# Fitting an antibody Fv to the strand and helix of Pcc1

A phenylalanine on a β-strand, next to a largely hydrophobic helix face, marks this site on the transcription factor Pcc1 from Methanotorris. All the structures and binding effects described here were computed, and none was measured.

Target sequence: MKVRFKMNIPSKEEICESLKVDNTSEGIIIKVNCKQNNMEVYIETHSIGSLKNALDDLFVNYSMGESIVKIARD

Starting Fv: VH: QVQLQQSGAELVRPGTSVKVSCKASGYNFTRKLMQWIKQRPGQGLEWIGVILPFDNSPDYNANFKGKATLTADKSSSIVYMQLSSLTSDDSAVYFCARAGDGDLGGLEYWGQGTTLTVSS VL: DVVMTQTPLSLPVSLGDQASISCSSSQSLLDSKGNNQLHWYLQKPGQSPKLLIYKASNRASGVPDRFSGSGSGTYFTLKISRVEAEDLGVYFCSQDNQVPPTFGGGTKLEIK

A model of the two together, with the target as the first chain:
């Protein structure tokens, strides 16, 4: 059995492109598709733990990208 | 402090539906998975499903597809679980729970539980 | 689904005794990073489960060092070196290495 999550994150294209990943390892699929002001994320795993780790990593890196852009505007 | 506060006990009749709530505080609600666990009296624990509040993306244990529906309200930081077509088998305590931060495993944060009694 | 089997079902003890609870799984709980995705919880009457041990051997925050977990793959053990009154209740093992996450049937730790 697999868990599959598909979500959309509002995102500036430069942040999305810095996070763009096409990582396929044994049992885990992570795909990021960047559209204007939108990041489409697909995650497929066999475990909730792997899903949690993938989401945690994604949101940490997304937050870092936002902070860098905010600092540069100041 | 991470806190999960659940709605109160429910006494309902068979064939009806019920909606249990879990209000989260102390963390970024939209970015963490919320899981739901069923415990019948004298029985073990059973995983119902999971939701990511960010995009209202649920996934379910096959045993609960068609029985449970998970939704999230980002503005209030509440996850809801609706149980439909209730029978006596649905009488249980229901918990919402969240995994720990970082490399921590397992379910570190639990709501206090909601007792559901389905009586004819 | 991964079947989790706990033994014993009931474990009567005197305060100060050592207690040992076993959990086995129908599949290996080692993930690709070498972590055992096996967790232990204590549930006291009328309360939510409390995480004690995560990833087989790591104590959760605030858990006394008289609790220890060990094991790998398909067989795991929780030990309590000196049982105190606050340790009484039902212990559950759990796996989240495979969907759906599953739980053992529980072990009731109680006074003789």
């Amino acid at each position: 059995m697999k868990v599959r999550f598909k979500m959309n994150i509002p995102s500036k294209e430069e942040i999305c492109e810095s996070l763009k990943v096409d990582n396929t390892s044994e049992g885990i699929i992570i795909k990021v598709n960047c559209k204007q002001n939108n990041m489409e994320v697909y995650i497929e795993t066999h475990s909730i733990g792997s899903l949690k780790n993938a989401l945690d990593d994604l949101f940490v890196n997304y937050s870092m990208g936002e902070s860098i852009v905010k600092i540069a505007r100041d | 402090q991470v806190q999960l506060q659940q709605s109160g006990a429910e006494l309902v009749r068979p064939g009806t539906s019920v909606k249990v709530s879990c209000k989260a505080s102390g963390y970024n609600f939209t970015r963490k998975l919320m899981q739901w666990i069923k415990q019948r009296p004298g029985q073990g624990l059973e995983w119902i499903g999971v939701i990511l509040p960010f995009d209202n993306s649920p996934d379910y244990n096959a045993n609960f597809k068609g029985k449970a529906t998970l939704t999230a309200d980002k503005s209030s930081s509440i996850v809801y679980m609706q149980l439909s077509s209730l029978t006596s088998d649905d009488s249980a305590v229901y918990f919402c729970a969240r995994a720990g931060d970082g490399d921590l495993g397992g379910l570190e944060y639990w709501g206090q539980g909601t007792t559901l009694t389905v009586s004819s | 689904d991964v079947v989790m089997t706990q033994t014993p079902l009931s474990l009567p003890v005197s305060l100060g005794d050592q207690a040992s609870i076993s959990c086995s799984s129908s599949q290996s709980l080692l993930d690709s990073k070498g972590n055992n995705q096996l967790h232990w919880y204590l549930q006291k009457p009328g309360q939510s489960p409390k995480l004690l041990i995560y990833k087989a051997s790591n104590r959760a925050s605030g858990v006394p060092d008289r609790f220890s977990g060990s094991g790998s793959g398909t067989y795991f053990t929780l030990k309590i070196s000196r049982v105190e009154a606050e340790d009484l209740g039902v212990y559950f093992c759990s796996q989240d290495n495979q969907v759906p996450p599953t739980f053992g049937g529980g072990t009731k730790l109680e006074i003789k």

Numbering is sequential along each chain, and antibody residues are labelled heavy or light. Each step made its swaps in the parent sequence, the best design up to that point, and was compared with it.

## 1. Heavy R31N, L52Y and D59E

With heavy R31N, L52Y and D59E, the design ranked far lower and had no reliable pose. Heavy R31 had contacted target F59 and S63, and heavy D59 target V3. Heavy L52, in CDR-H2, had nestled against target F5, M7 and L55. Tyrosine may have crowded that hydrophobic patch, though any of the swaps could have been responsible.

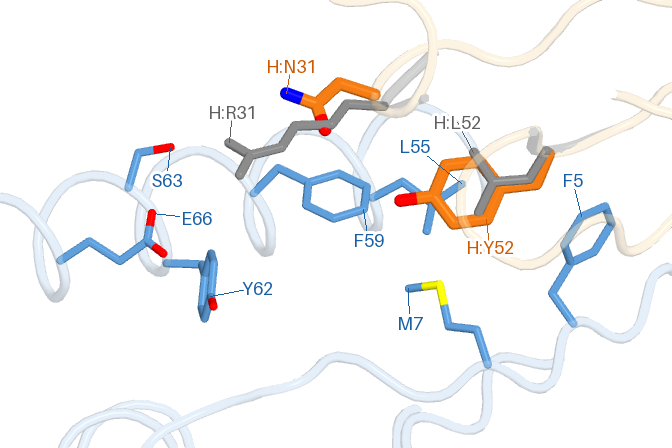
Heavy R31N and L52Y overlaid on the parent pose near target F5, M7, L55 and F59, with old side chains gray, new ones orange and target residues blue. Here and below, any dashes link polar atoms that lie close in one sampled model; the text follows the consensus of the predictions, so the two can differ.

## 2. Heavy D55M and G100W

Heavy D55M and G100W had a strongly negative predicted effect, leaving the docking uncertain. Heavy D55 had touched target M7 and hydrogen-bonded to the N8 backbone, which methionine's side chain could hardly mimic. Heavy G100, in CDR-H3, had bonded to target K52 through its backbone, and tryptophan might have distorted that loop.

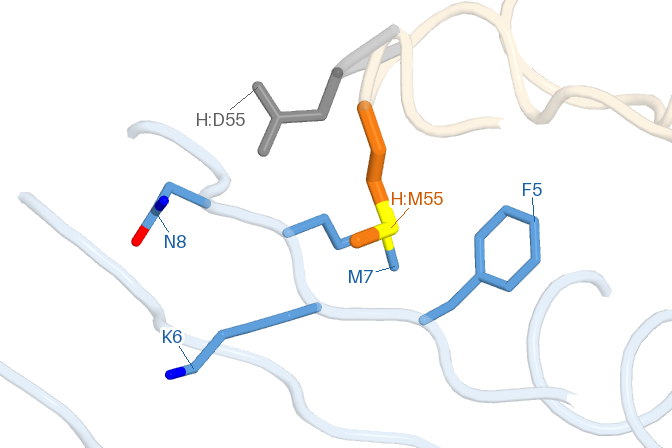
Heavy D55M overlaid on the parent pose beside target K6, M7 and N8.

## 3. Heavy F54W and G100D

After heavy F54W and G100D, the modelled interface deteriorated sharply and no dependable pose emerged. Heavy F54 had rested on target I9 and F59. Either the larger ring fitted poorly, or CDR-H3 needed the flexibility of glycine, or both; the pairing left this unresolved.

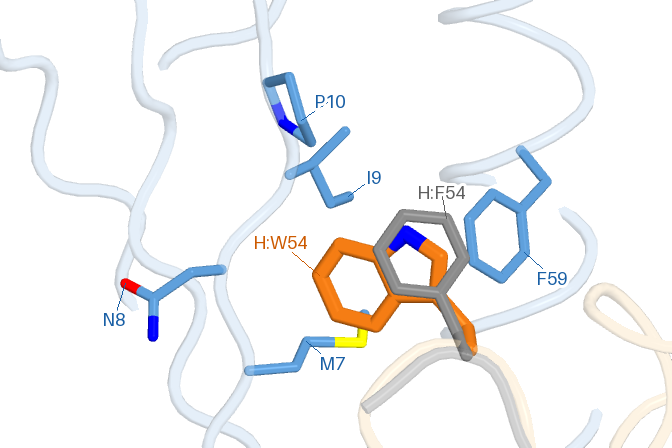
Heavy F54W overlaid on the parent pose near target M7, I9 and F59.

## 4. Heavy V50P

Heavy V50P alone was predicted to bind much worse, with no convincing placement. The valine, at the start of CDR-H2, had contacted target F5 and I48. Proline lacks a backbone NH and suits strands poorly, so it probably disturbed the support for this loop.

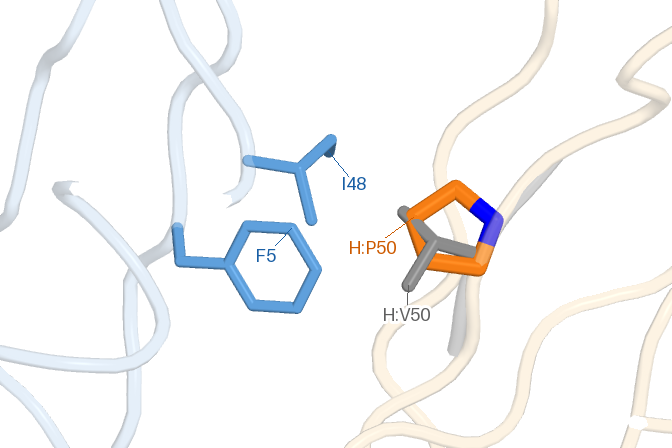
Heavy V50P overlaid on the parent pose beside target F5 and I48.

## 5. Heavy R31S

Heavy R31S left the ranking essentially unchanged and was not kept. Serine in this CDR-H1 position still touched target F59 but lacked arginine's hydrogen bond to target S63. The bond from heavy S57 to the target K6 backbone also disappeared. Neither seemed to matter much.

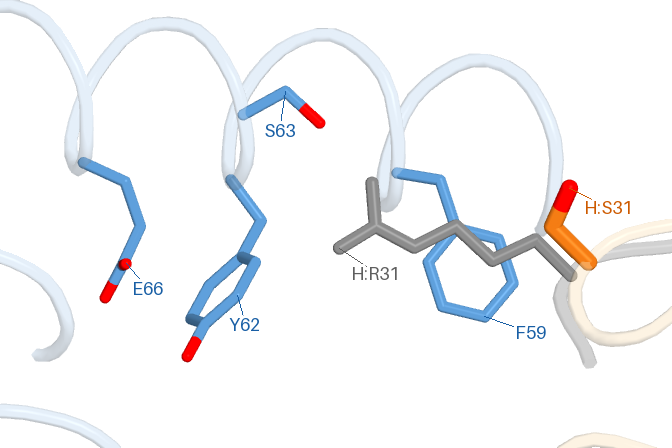
Heavy R31S near target F59, Y62, S63 and E66.

## 6. Heavy R31V and S57W, light Q98T

Heavy R31V and S57W with light Q98T had a roughly neutral predicted effect, so the parent sequence stayed. Valine retained the target F59 contact without the S63 bond. Tryptophan lay against target F5 and K6, hydrogen-bonding to the R4 backbone where serine had used that of K6. Light residue 98, in CDR-L3, still only grazed target H46.

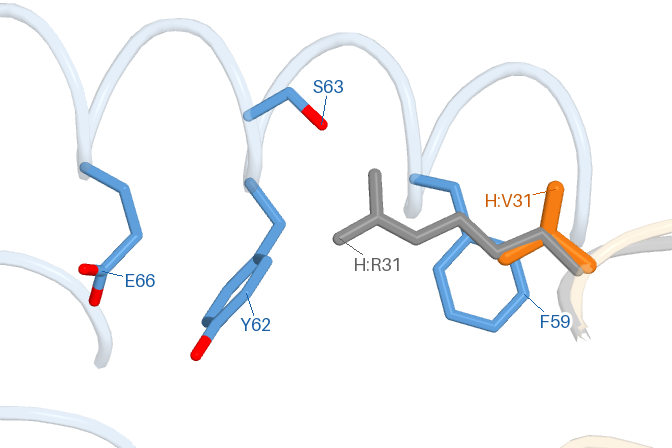
Heavy R31V near target F59, Y62, S63 and E66.

## 7. Heavy L52D

Heavy L52D ranked far lower and could not be placed with confidence. It put a short, charged side chain where leucine had covered target F5, M7 and L55. Burying a carboxylate among nonpolar groups is costly, which likely explained the result.

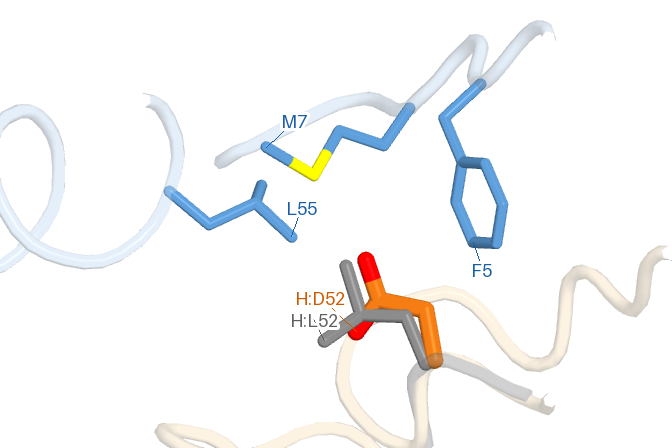
Heavy L52D overlaid on the parent pose against target F5, M7 and L55.

## 8. Heavy R31T and S57T

With heavy R31T and S57T, the modelled interface improved greatly, and this became the parent sequence. The threonines kept the contacts with target F59 and F5, respectively, while the hydrogen bonds to target S63 and K6 were lost. Light P100 reached target M1, and heavy G100 lost its bond to target K52.

These contacts did not explain so large a gain. Threonine's branched side chain may have steadied the loops, but neither swap was tested alone.

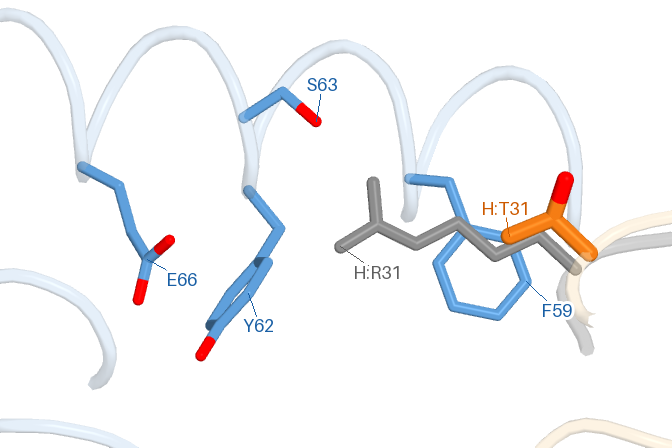
Heavy R31T near target F59, Y62, S63 and E66.

## 9. Light P101E

Light P101E made little difference to predicted binding and was dropped. Glutamate leaned on target I48 as proline had, perhaps through its methylene groups, and light V99 added a contact with target K2.

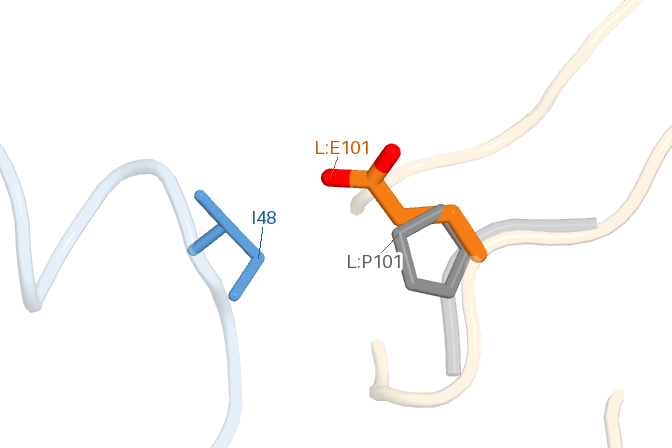
Light P101E beside target I48.

## 10. Heavy T31P and P58K, light P100I

Heavy T31P and P58K plus light P100I were predicted to bind far worse, without a credible pose. The original residues had touched target F59, F5 (only faintly) and M1, respectively. Adding one proline and removing two could have reshaped three loops at once.

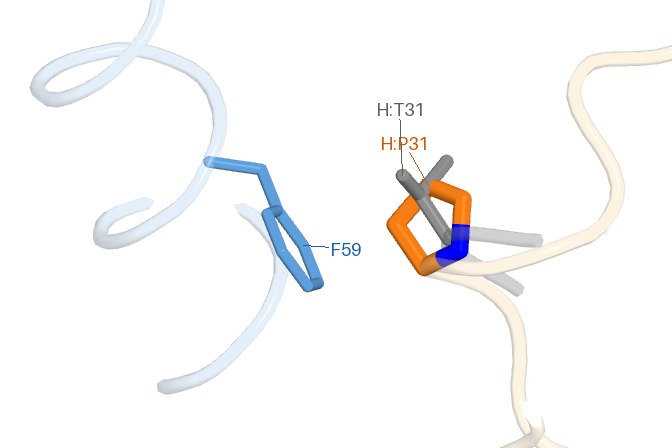
Heavy T31P overlaid on the parent pose beside target F59.

## 11. Heavy D55L and light S32N

Heavy D55L with light S32N ranked level with the parent sequence, which was retained. Leucine exchanged the target M7 contact and N8 backbone bond for contact with I9, while heavy T57 picked up M7. In CDR-L1, asparagine lost serine's hydrogen bond to target E26. The new packing may have offset the missing bonds.

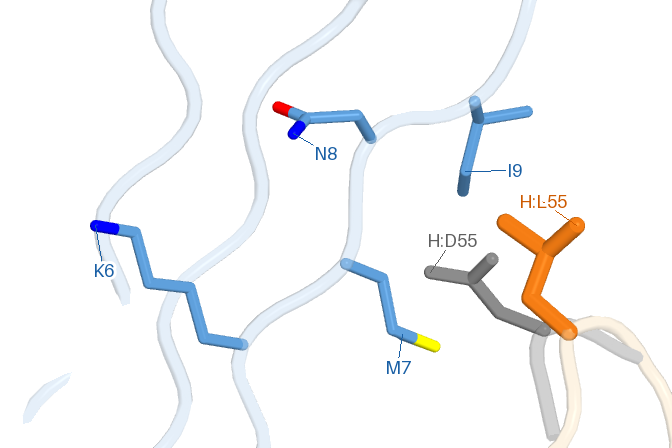
Heavy D55L near target K6, M7, N8 and I9.

## 12. Heavy F54S and light N97L

The predicted effect of heavy F54S and light N97L was severely negative, and the pose became unreliable. Serine could hardly replace the ring's hydrophobic cover of target I9 and F59. That seemed the likelier cause, since light N97 had only brushed target H46 and S47, but it was not isolated.

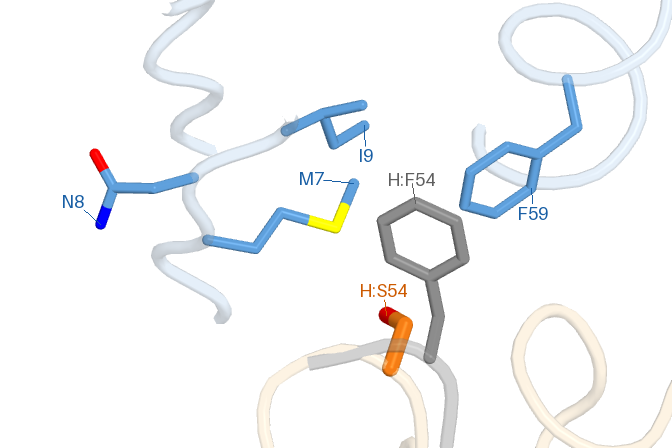
Heavy F54S near target M7, I9 and F59.

## 13. Heavy L33M, light S32D and V99I

With heavy L33M and light S32D and V99I, the modelled interface deteriorated markedly. Methionine still met target F5, L51, K52 and L55, and isoleucine kept valine's contacts, including the backbone bond to target H46. Aspartate, however, sat against target E26, replacing a hydrogen bond with possible charge repulsion.

Heavy G100 regained its bond to target K52, but heavy V50 lost target I48 and light P100 lost target M1. The altered side chains may have nudged the Fv out of its snug fit.

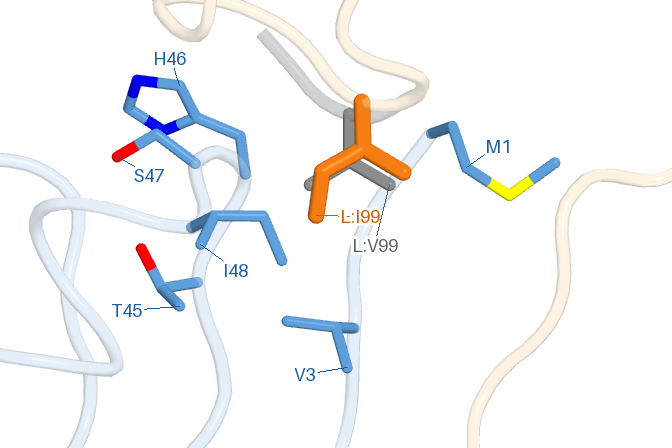
Light V99I among target M1, V3, H46, S47 and I48.

## 14. Heavy V50P and D101R, light N97S

Heavy V50P and D101R with light N97S ranked much lower, with no trustworthy pose. Heavy D101 had only skimmed target K52, and light N97 target H46 and S47. The proline, replacing valine against target F5 and I48, had done similar damage alone in step 4 and was probably sufficient here.

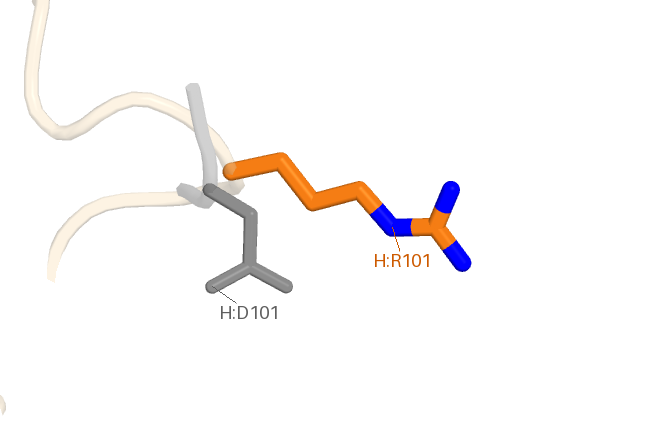
Heavy D101R overlaid on the parent pose, with no target residue close enough to be drawn.

## 15. Heavy P58A

Heavy P58A was predicted to bind better and was carried forward. Alanine, like proline, made only glancing contact with target F5, but neighbouring heavy T57 gained a hydrogen bond to the target K6 backbone. Removing the proline ring may have let CDR-H2 settle along the target strand.

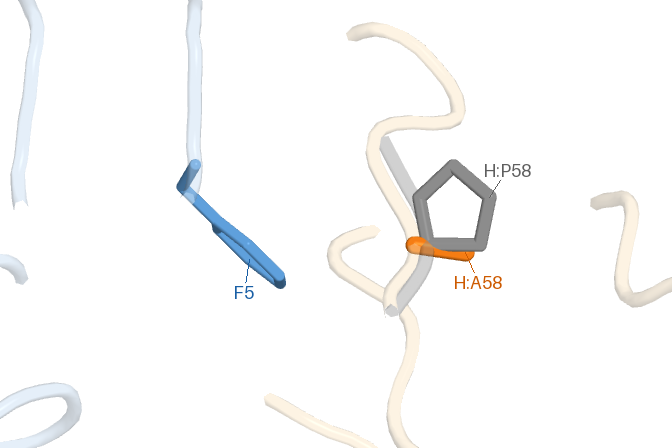
Heavy P58A beside target F5.

## 16. Heavy F54L, D55A and E108V

Heavy F54L, D55A and E108V together had a positive predicted effect, and all were kept. Leucine preserved the contacts with target I9 and F59, while alanine held on to M7 without the N8 bond. Heavy residue 108, in CDR-H3, had no stable target contact before or after. Heavy D59 gained contact with target F5, and heavy T57 lost its K6 bond. Smaller nonpolar side chains may have seated the loop better, though no single swap could be credited.

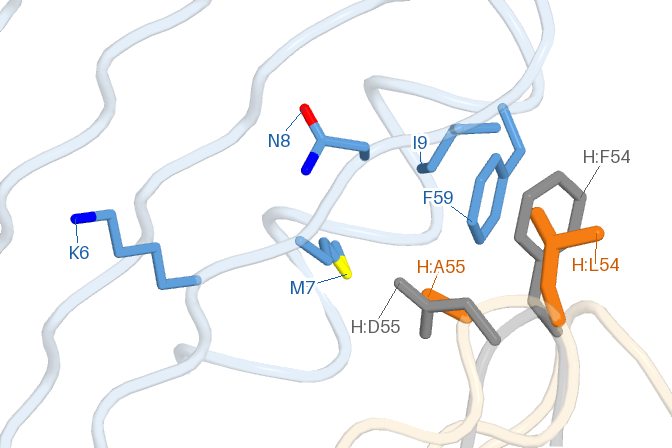
Heavy F54L and D55A near target M7, N8, I9 and F59.

## What the target wants

The best design carried heavy R31T, F54L, D55A, S57T, P58A and E108V. It ranked far above the start, with a confidently predicted interface.

Final Fv: VH: QVQLQQSGAELVRPGTSVKVSCKASGYNFTTKLMQWIKQRPGQGLEWIGVILPLANTADYNANFKGKATLTADKSSSIVYMQLSSLTSDDSAVYFCARAGDGDLGGLVYWGQGTTLTVSS VL: DVVMTQTPLSLPVSLGDQASISCSSSQSLLDSKGNNQLHWYLQKPGQSPKLLIYKASNRASGVPDRFSGSGSGTYFTLKISRVEAEDLGVYFCSQDNQVPPTFGGGTKLEIK

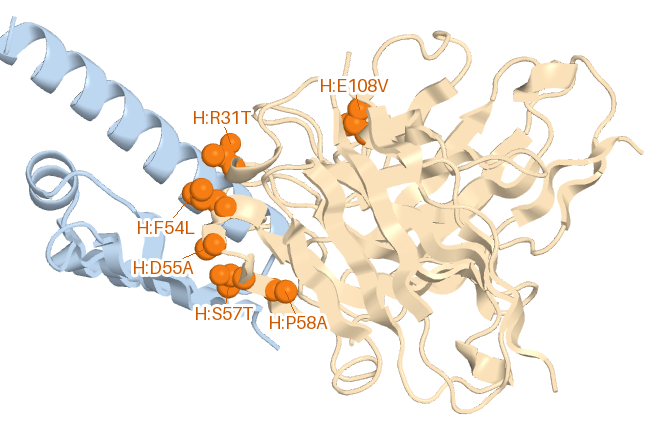
The final complex, with the target pale blue, the binder pale orange and side chains that differ from the start as orange spheres.

The predictions favored a hydrophobic core around target F5 and the adjoining helix, supplied by heavy L33, W47, V50 and L52, with light V99 covering target V3 and I48. The polar anchors that persisted were the salt bridge from heavy K32 to target D56 and the backbone bonds from heavy G102 to target K52 and light V99 to target H46. Heavy D59 ended up bonded to the target R4 backbone.

Around that core, the models favored modest side chains: threonine at heavy 31 and 57, alanine at heavy 58, and leucine with alanine at heavy 54 and 55. Several peripheral hydrogen bonds appeared dispensable.

The clearest things to avoid were proline at heavy 50 and aspartate at heavy 52. Tyrosine at heavy 52, serine or tryptophan at heavy 54, replacements for heavy G100 and an acid facing target E26 were also suspect, although each was tried only alongside other swaps.